Scientist: The target is a CdiI immunity protein domain-containing protein from Burkholderiaceae: MIDESEYPEFHVLFGAYLNQDSEYWGETVDEIVSCFKRDSSPEEIQATLAEIDKFKKETAENLDEIFSETYGFNFDPILWGYTTESFFEELRRLLRE

The starting antibody Fv, with heavy (H:) and light (L:) chains each numbered sequentially, is: VH: QVQLVQSGAEVKKPGASVKVSCKAFGYTFTNANMHWVRQAPGQGLEWVGWILLIFGVARYAQKFQGRVTMTRDTSISTAYMELSRLRSDDTAVYYCARVETPGGSRLESWGQGTMVTVSS VL: DIQMTQSPSSVSASVGDRVTIACQASQYIDILVNWYQQRPGKAPQLLIYKASNLASGVPSRFSGSGSGTDFTLTINSLQPEDFATYYCQQDQMRPATFGGGTKLEIK

Predicted complex (target, then binder):
């Protein structure tokens, strides 16, 4: 169980970018995350990276289950060709570019 | 019918804070997001920021970062904007506006506006 | 930030006239432009979104066009209620930014 109040940047990412209306931003995770980055400060991007590490650490072996319970209504990595783990690896890579 | 009703006009001194409310009617409050836009007397429109109502998280235009806070109370379908450390150039009408598309800034329905006057 | 340059700043016209208002973005924004009408003492109202789509309840004498960086709002056969200020707004990225406005006055 995670404290959702510790993930404000994930709330923005999955609430406004990687969600049911994501085609507004683009057709791929790369394109959509590029829009998120464009609309974010450097500090917000670094906070998002930190939230990835914190979420993975706090969920441990329950990563898929907890991610699905928390954000699965907004975004399902499987529908985009990812596991939850591989999605976070790709997200980290995109945010660092 | 969508309607946004804002709190009444405010007169403030420099250095004070103001909190404007925006109560929503005619739709499920968290199915859309709230943006805030201001208009100084005789001037154009300036975007202040937005709040993602379902999660209660907000983002602000850089010039307001550190002075503005946007919140909401879903139990009464009301959004709030608080601006602190007021200066004379914060004198403006402040509007809330409803945006249905989470990623966009299409301001589909507007509140009537709240005049905030900052004078010494 | 994307700057929106709107012209003219004001125009005088008569009922029945055709008026065209221009808006230019400082960078490519595809069709992501919205237009708003603001009558004196009132809040703005959405007229057009995505450059050319009429918002609900907007009369067909209003039309929008453009893509890339150059956009226009056209009002055919002006009516008395059309005398207002018009704003373009880019919807490509945040912060949302607006043109300086065009005040349409009765001649």
């Amino acid at each position: 169980m995670i404290d959702e109040s510790e993930y404000p940047e994930f709330h923005v990412l999955f609430g406004a970018y990687l969600n049911q209306d994501s085609e507004y931003w683009g057709e791929t995770v790369d394109e959509i995350v590029s829009c998120f980055k464009r609309d974010s400060s450097p500090e917000e991007i670094q906070a998002t990276l930190a939230e990835i590490d914190k979420f993975k650490k706090e969920t441990a072996e329950n990563l898929d289950e907890i991610f699905s319970e928390t954000y699965g209504f907004n975004f399902d990595p499987i529908l985009w060709g990812y596991t939850t783990e591989s999605f976070f690896e790709e997200l980290r890579r995109l945010l660092r570019e | 019918q969508v309607q946004l009703v804002q709190s009444g006009a405010e007169v403030k001194k420099p250095g004070a804070s103001v909190k404007v409310s925006c109560k929503a009617f005619g739709y499920t409050f968290t199915n859309a997001n709230m943006h805030w836009v201001r208009q100084a007397p005789g001037q154009g429109l300036e975007w202040v920021g937005w709040i993602l109502l379902i999660f209660g998280v907000a983002r602000y235009a850089q010039k307001f970062q550190g002075r503005v806070t946007m919140t909401r109370d879903t139990s009464i379908s009301t959004a709030y904007m608080e601006l602190s450390r007021l200066r004379s150039d914060d004198t403006a009408v402040y509007y809330c506006a409803r945006v249905e598309t989470p990623g966009g800034s299409r301001l589909e329905s507007w509140g009537q506006g709240t005049m905030v006057t900052v004078s010494s | 930030d994307i700057q929106m340059t709107q012209s003219p700043s004001s125009v005088s016209a008569s009922v029945g006239d055709r008026v065209t208002i221009a808006c230019q973005a400082s960078q490519y924004i595809d069709i992501l432009v919205n237009w708003y009408q603001q009558r004196p003492g009132k809040a703005p109202q959405l007229l057009i979104y995505k450059a050319s789509n009429l918002a609900s309840g907007v009369p067909s004498r209003f039309s929008g066009s453009g893509s890339g960086t150059d956009f226009t709002l056209t009002i055919n056969s002006l009516q008395p209620e059309d005398f207002a200020t018009y704003y373009c707004q880019q919807d490509q990225m945040r912060p949302a930014t607006f043109g300086g406005g065009t005040k349409l006055e009765i001649k």

Every structure and binding effect here comes from computation, not experiment.

Consider H:T101H with L:Q92R. H:Thr101 rests against the target's Tyr24, and L:Gln92 makes a backbone hydrogen bond to its Arg38. Do they raise, lower, or preserve binding?

Colleague: They raise predicted binding, making this design the reference. H:His101 meets target Asp21 as well as Tyr24, which may outweigh placing L:Arg92 near the likewise positive Arg38.

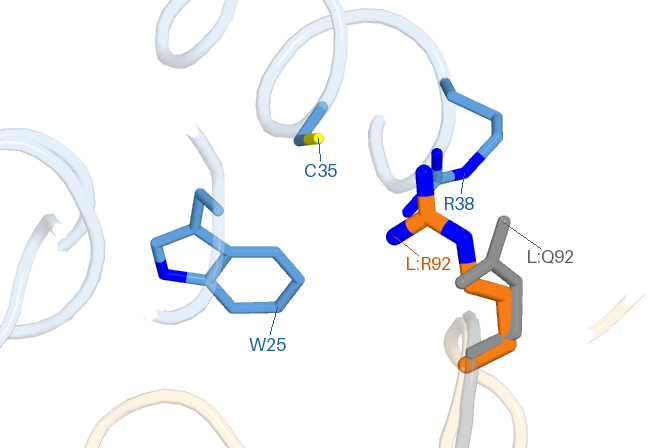
L:Q92R (old side chain gray, new orange) beside target Trp25, Cys35 and Arg38 (blue). Dashes in these pictures mark polar contacts in a single prediction; the text counts only contacts that most of the models share.

Scientist: H:Asn33 has no steady target contact. Should I worry that H:N33F might wreck binding?

Colleague: No, it is predicted to enhance it, and joins the reference. The ring lies against target Ala16, probably covering a small nonpolar patch, although H:His101 loses its contacts.

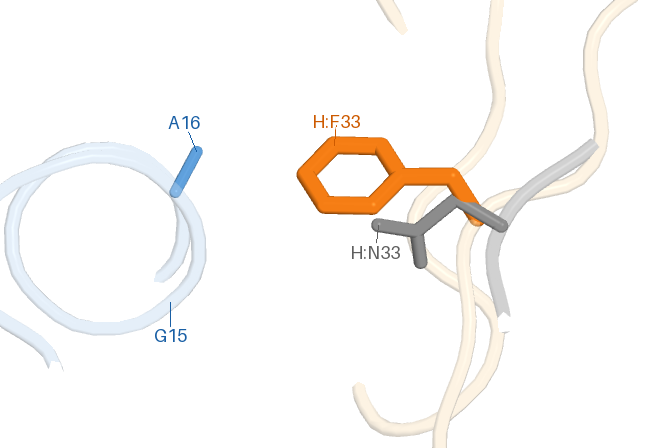
H:N33F beside target Gly15 and Ala16.

Scientist: H:Arg106 lacks a stable partner, while L:Met93 leans on target Arg38. If H:R106L and L:M93G were the only differences from the reference, would binding remain the same?

Colleague: No, predicted binding would fall sharply, so the reference stands. No reliable binding arrangement emerges, leaving no contacts to explain why.

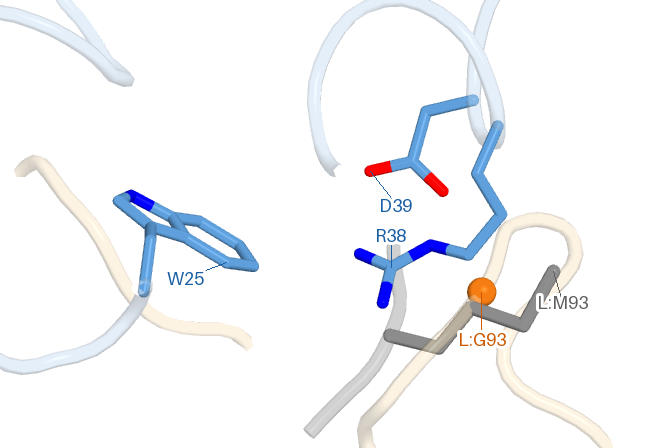
L:M93G with target Trp25, Arg38 and Asp39.

Scientist: Is combining L:L32D, L:M93L, L:P95R and L:A96P harmful or helpful? Of the old residues, only L:Leu32 and L:Met93 touch the target, at Tyr24 and Arg38 respectively.

Colleague: Neither; the prediction is roughly neutral, and the reference stays. The binder shifts, L:Leu93 meets target Asp39 and Ser40, and L:Asp32 finds no partner. Gains and losses may cancel.

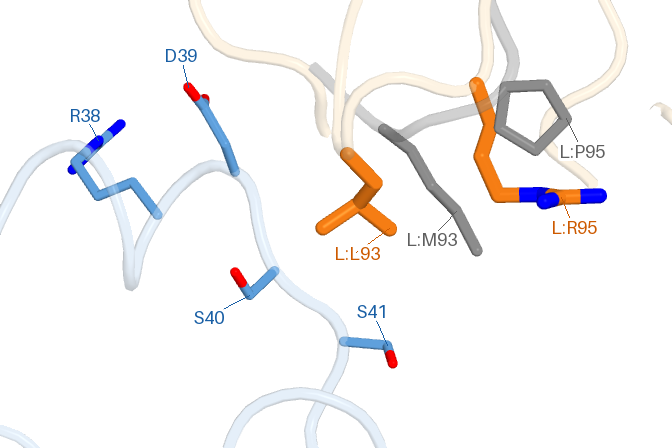
L:M93L and L:P95R near target Arg38 to Ser41, with the old binder superimposed on the new pose.

Scientist: Say we engineer in H:F55Y, where H:Phe55 lies against target His11, Gly15 and Tyr71. Gain, loss, or no real change?

Colleague: No real change is predicted, so phenylalanine stays. Tyrosine keeps His11 and hydrogen-bonds to target Asn74, apparently an even trade for the lost packing.

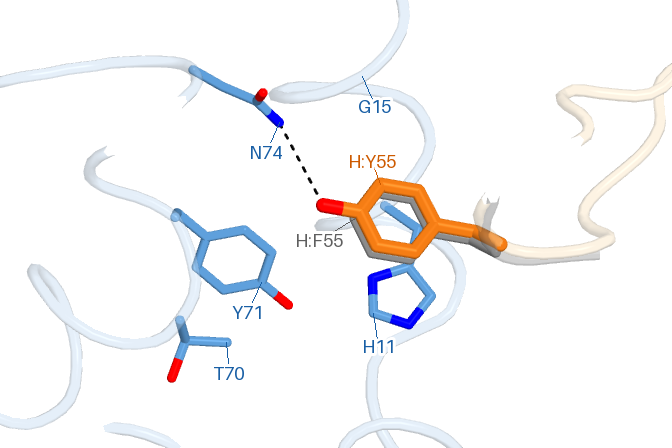
H:F55Y among target His11, Gly15, Tyr71 and Asn74.

Scientist: Could H:L52S, H:P102T, L:D91F and L:R94K give a tighter hold? On the target, H:Leu52 touches Gly15, H:Pro102 touches Asn19 and Asp21, and L:Asp91 hydrogen-bonds to Tyr24. L:Arg94 bonds to Ala16's backbone and meets Trp25 and Asp39.

Colleague: No, the modelled hold is far looser, and none is kept. The binder cannot be placed reliably, perhaps because so many contacting residues change together.

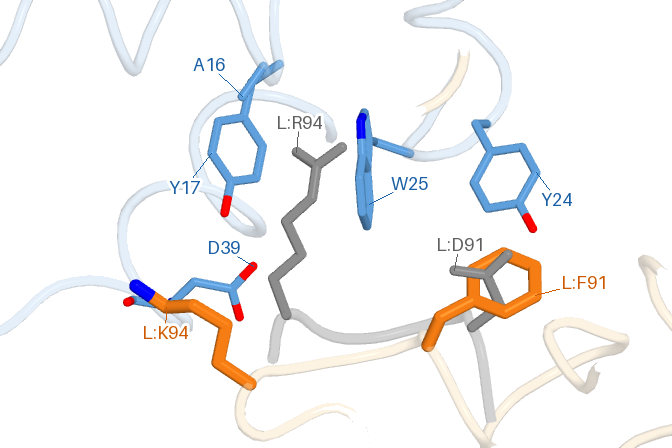
L:R94K and L:D91F overlaid on the earlier pose, near target Ala16, Tyr24, Trp25 and Asp39.

Scientist: Consider H:R106L, H:L107R, L:M93G and L:P95R. Only L:Met93 has a steady contact, with target Arg38. Does binding rise, fall, or hold?

Colleague: It rises in the prediction, giving a new reference. H:Leu106 and L:Gly93 merely graze the target, and neither new arginine engages it. However, the binder shifts, bringing L:Arg94 against target Val12 and Tyr17. Since H:R106L with L:M93G fares badly as a pair, one or both arginines may help indirectly, through loop shape.

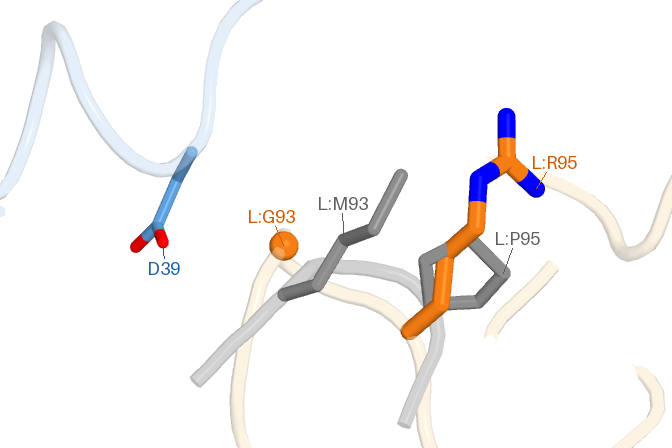
L:M93G and L:P95R with target Asp39, the old binder superimposed on the new pose.

Scientist: L:Leu32 now touches target Arg38, while L:Lys50 lies along target Tyr24 and hydrogen-bonds to its backbone. Should L:L32M with L:K50Y worry me?

Colleague: Yes, binding is predicted to worsen greatly, so both are dropped. Both new side chains meet Arg38, and L:Arg94 loses target Tyr17. Giving up the lysine's grip on Tyr24 is a plausible cause, though not isolated.

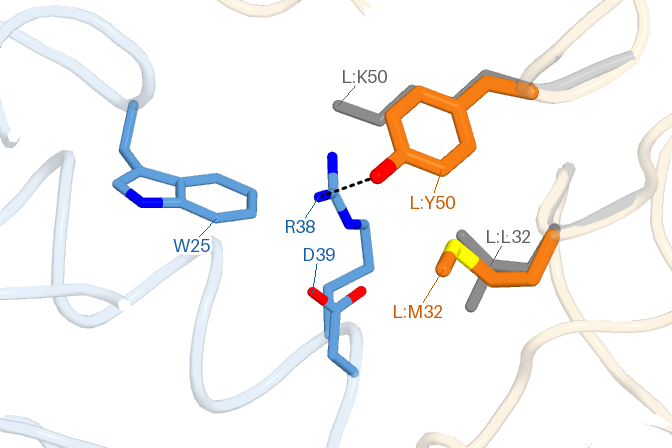
L:K50Y and L:L32M near target Trp25, Arg38 and Asp39, with the old binder superimposed on the new pose.

Scientist: With H:R59L, L:L32G and L:R94K, would binding remain the same? H:Arg59 forms salt bridges with target Glu9 and Glu44, and L:Leu32 touches Arg38. L:Arg94 bridges to Glu44, hydrogen-bonds to Ser40, and meets Val12, Tyr17 and Asp39.

Colleague: No, computed binding would decrease steeply, and the reference stands. L:Lys94 bridges both glutamates, but H:Leu59 and L:Gly32 lose touch with the target. The lysine apparently cannot make up for what is removed.

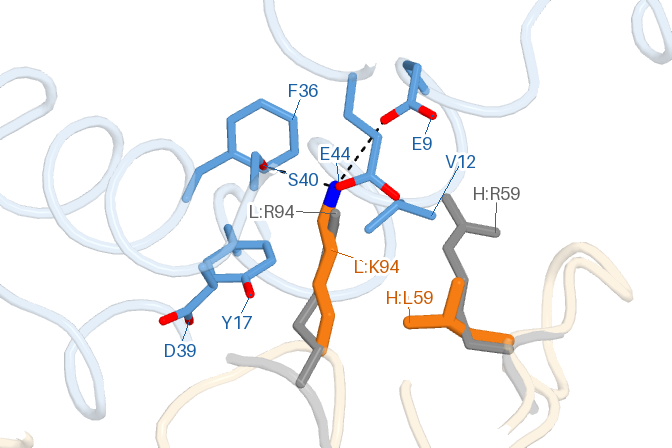
L:R94K and H:R59L with target Glu9, Val12, Asp39, Ser40 and Glu44.

Scientist: Are H:S105E, L:A51T and L:A96P together harmful or helpful? H:Ser105 only brushes target Tyr24, and neither alanine has a lasting contact.

Colleague: Helpful, by prediction, and all enter the reference. The new side chains engage no more than the old, but H:Gly104 gains a backbone hydrogen bond to target Glu23. The benefit may come from loop positioning.

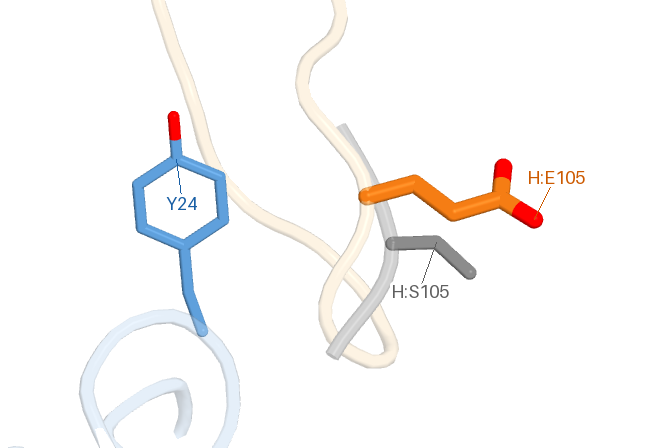
H:S105E beside target Tyr24.

Scientist: Say we introduce H:F33R, replacing the ring on target Ala16. Gain, loss, or no real change?

Colleague: A predicted loss, so phenylalanine remains. Arginine only skims target Ala16 and Tyr17, and H:His101 loses target Trp25. A charged, flexible side chain probably covers alanine's methyl group less well.

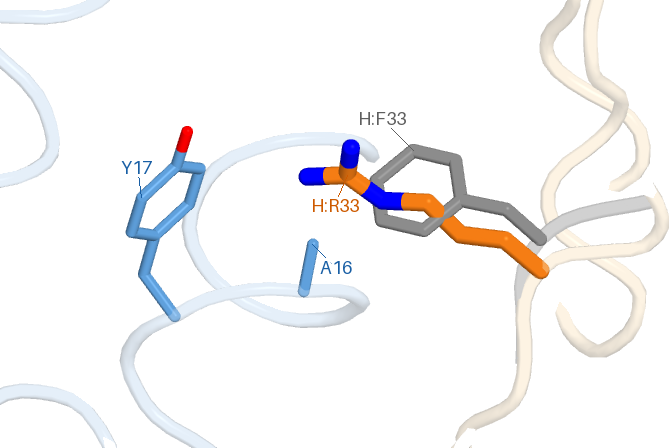
H:F33R beside target Ala16 and Tyr17.

Scientist: Could H:L52N, H:R59E, L:K50I and L:R94W tighten the hold? On the target, H:Leu52 covers Gly15 and Ala16, H:Arg59 pairs with Glu9 and Glu44, and L:Lys50 holds Tyr24. L:Arg94 reaches Val12, Tyr17, Asp39, Ser40 and Glu44.

Colleague: No, a much looser hold is expected, and the reference is unchanged. There is no dependable model of the complex, but removing positive charges and adding a negative one near the target's glutamates is plausibly costly.

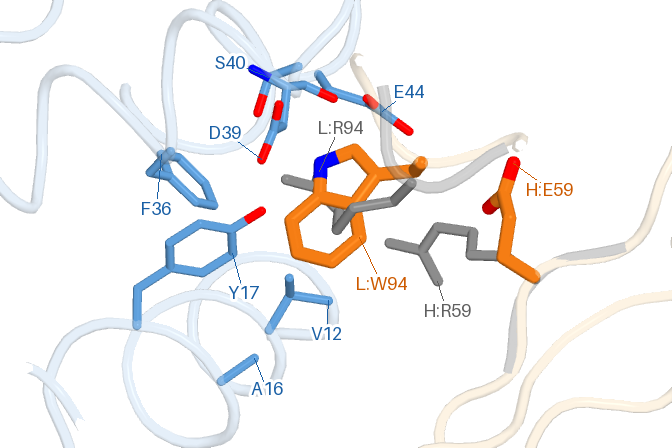
L:R94W and H:R59E overlaid on the earlier pose, near target Val12, Tyr17, Asp39 and Glu44.

Scientist: Consider H:F33H, H:V57I, H:G103A and L:R92D. H:Phe33 covers target Ala16, and H:Val57 meets His11 and Val12. H:Gly103 grazes target Asp21 and Glu23, as L:Arg92 does Arg38 and Asp39. Is binding raised, lowered, or preserved?

Colleague: Greatly lowered in the prediction, so none carries forward. H:His33 keeps Ala16, H:Ile57 trades Val12 for target Pro8, and H:Ala103 remains peripheral. L:Asp92 presses against the likewise negative Asp39, so repulsion may contribute.

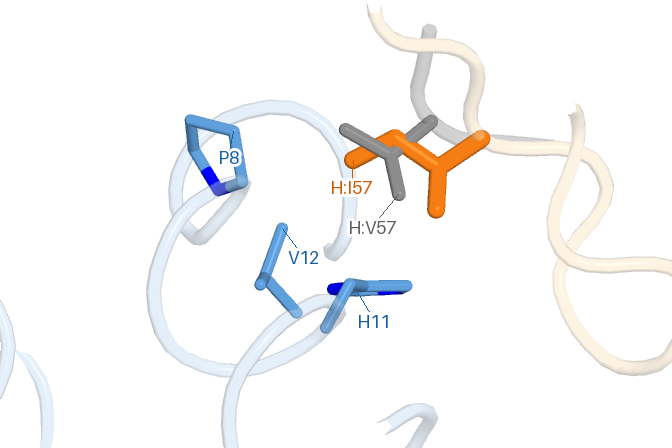
H:V57I with target Pro8, His11 and Val12.

Scientist: Should I worry about H:F33K, H:G103S and L:Y49R? H:Phe33 and H:Gly103 sit as before, and the framework residue L:Tyr49 lightly touches target Tyr24.

Colleague: Yes, predicted binding is far worse, and the reference holds. L:Arg49 gains a salt bridge to target Asp21, but H:Lys33 hardly reaches Ala16 and H:Ser103 disengages. H:His101 and H:Gly104 also lose their contacts, and these losses probably outweigh the bridge.

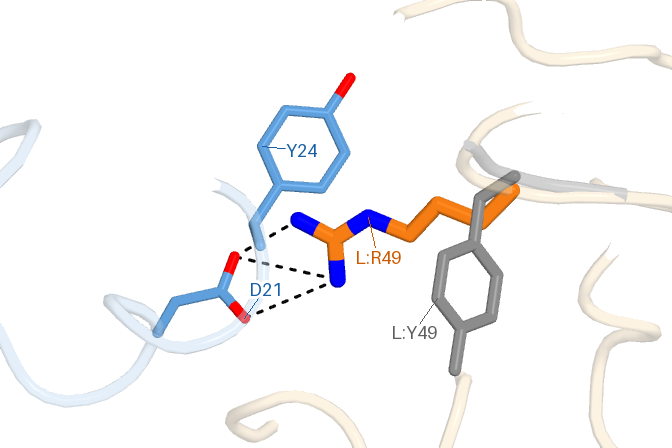
L:Y49R near target Asp21 and Tyr24, with the old binder superimposed on the new pose.

Scientist: Would binding remain the same with H:F55S, H:V57S, H:H101V and L:K50W? H:Phe55 and H:Val57 together cover target His11, Val12, Gly15 and Tyr71. H:His101 lies against target Tyr24 and Trp25, and L:Lys50 holds Tyr24.

Colleague: No, it is predicted to drop sharply, and none is retained. No trustworthy arrangement emerges, though small polar serines would plausibly leave that surface uncovered.

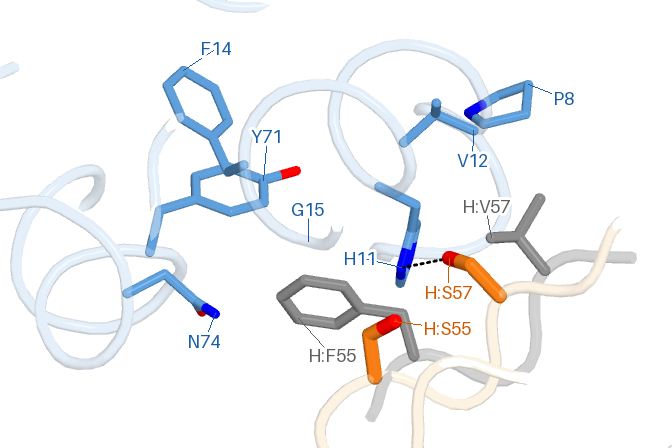
H:F55S and H:V57S with target His11, Val12, Gly15 and Tyr71.

Scientist: Which design is best overall?

Colleague: The one carrying H:N33F, H:T101H, H:S105E, H:R106L, H:L107R, L:A51T, L:Q92R, L:M93G, L:P95R and L:A96P. Its interface is confidently modelled, and its predicted binding is far better than the starting design's: VH: QVQLVQSGAEVKKPGASVKVSCKAFGYTFTNAFMHWVRQAPGQGLEWVGWILLIFGVARYAQKFQGRVTMTRDTSISTAYMELSRLRSDDTAVYYCARVEHPGGELRESWGQGTMVTVSS VL: DIQMTQSPSSVSASVGDRVTIACQASQYIDILVNWYQQRPGKAPQLLIYKTSNLASGVPSRFSGSGSGTDFTLTINSLQPEDFATYYCQQDRGRRPTFGGGTKLEIK

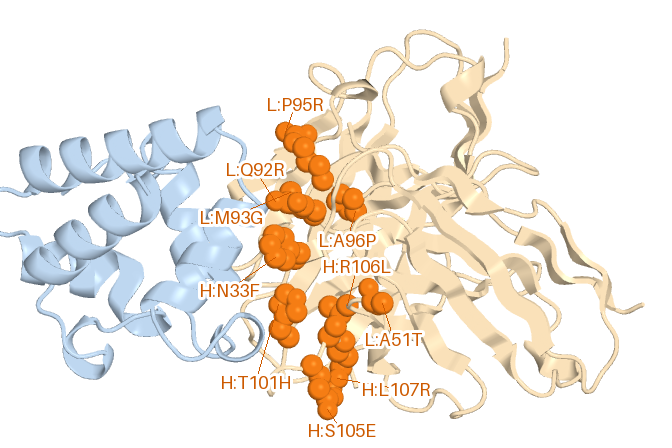
The final complex, with the target pale blue, the binder pale orange and the changed side chains as orange spheres.

Scientist: What does this target want from a binder?

Colleague: The predictions favor nonpolar cover over the target's helical His11, Val12, Gly15 and Ala16, supplied by H:Phe33, H:Leu52, H:Phe55 and H:Val57. Single mutations support H:Phe33 over asparagine or arginine, and show that tyrosine can replace H:Phe55.

They also favor positive side chains, H:Arg59 and L:Arg94, facing the target's acidic Glu9 and Glu44 patch. H:His101 and L:Lys50 hold the region of target Tyr24, while H:Gly104 and L:Gly93 make backbone hydrogen bonds to target Glu23 and Asp39. These preferences are less certain, because they rest on modelled contacts and combined mutations.

The predictions argue against making the nonpolar cover polar or charged, placing acidic residues beside the target's own, or giving up established contacts for a new salt bridge.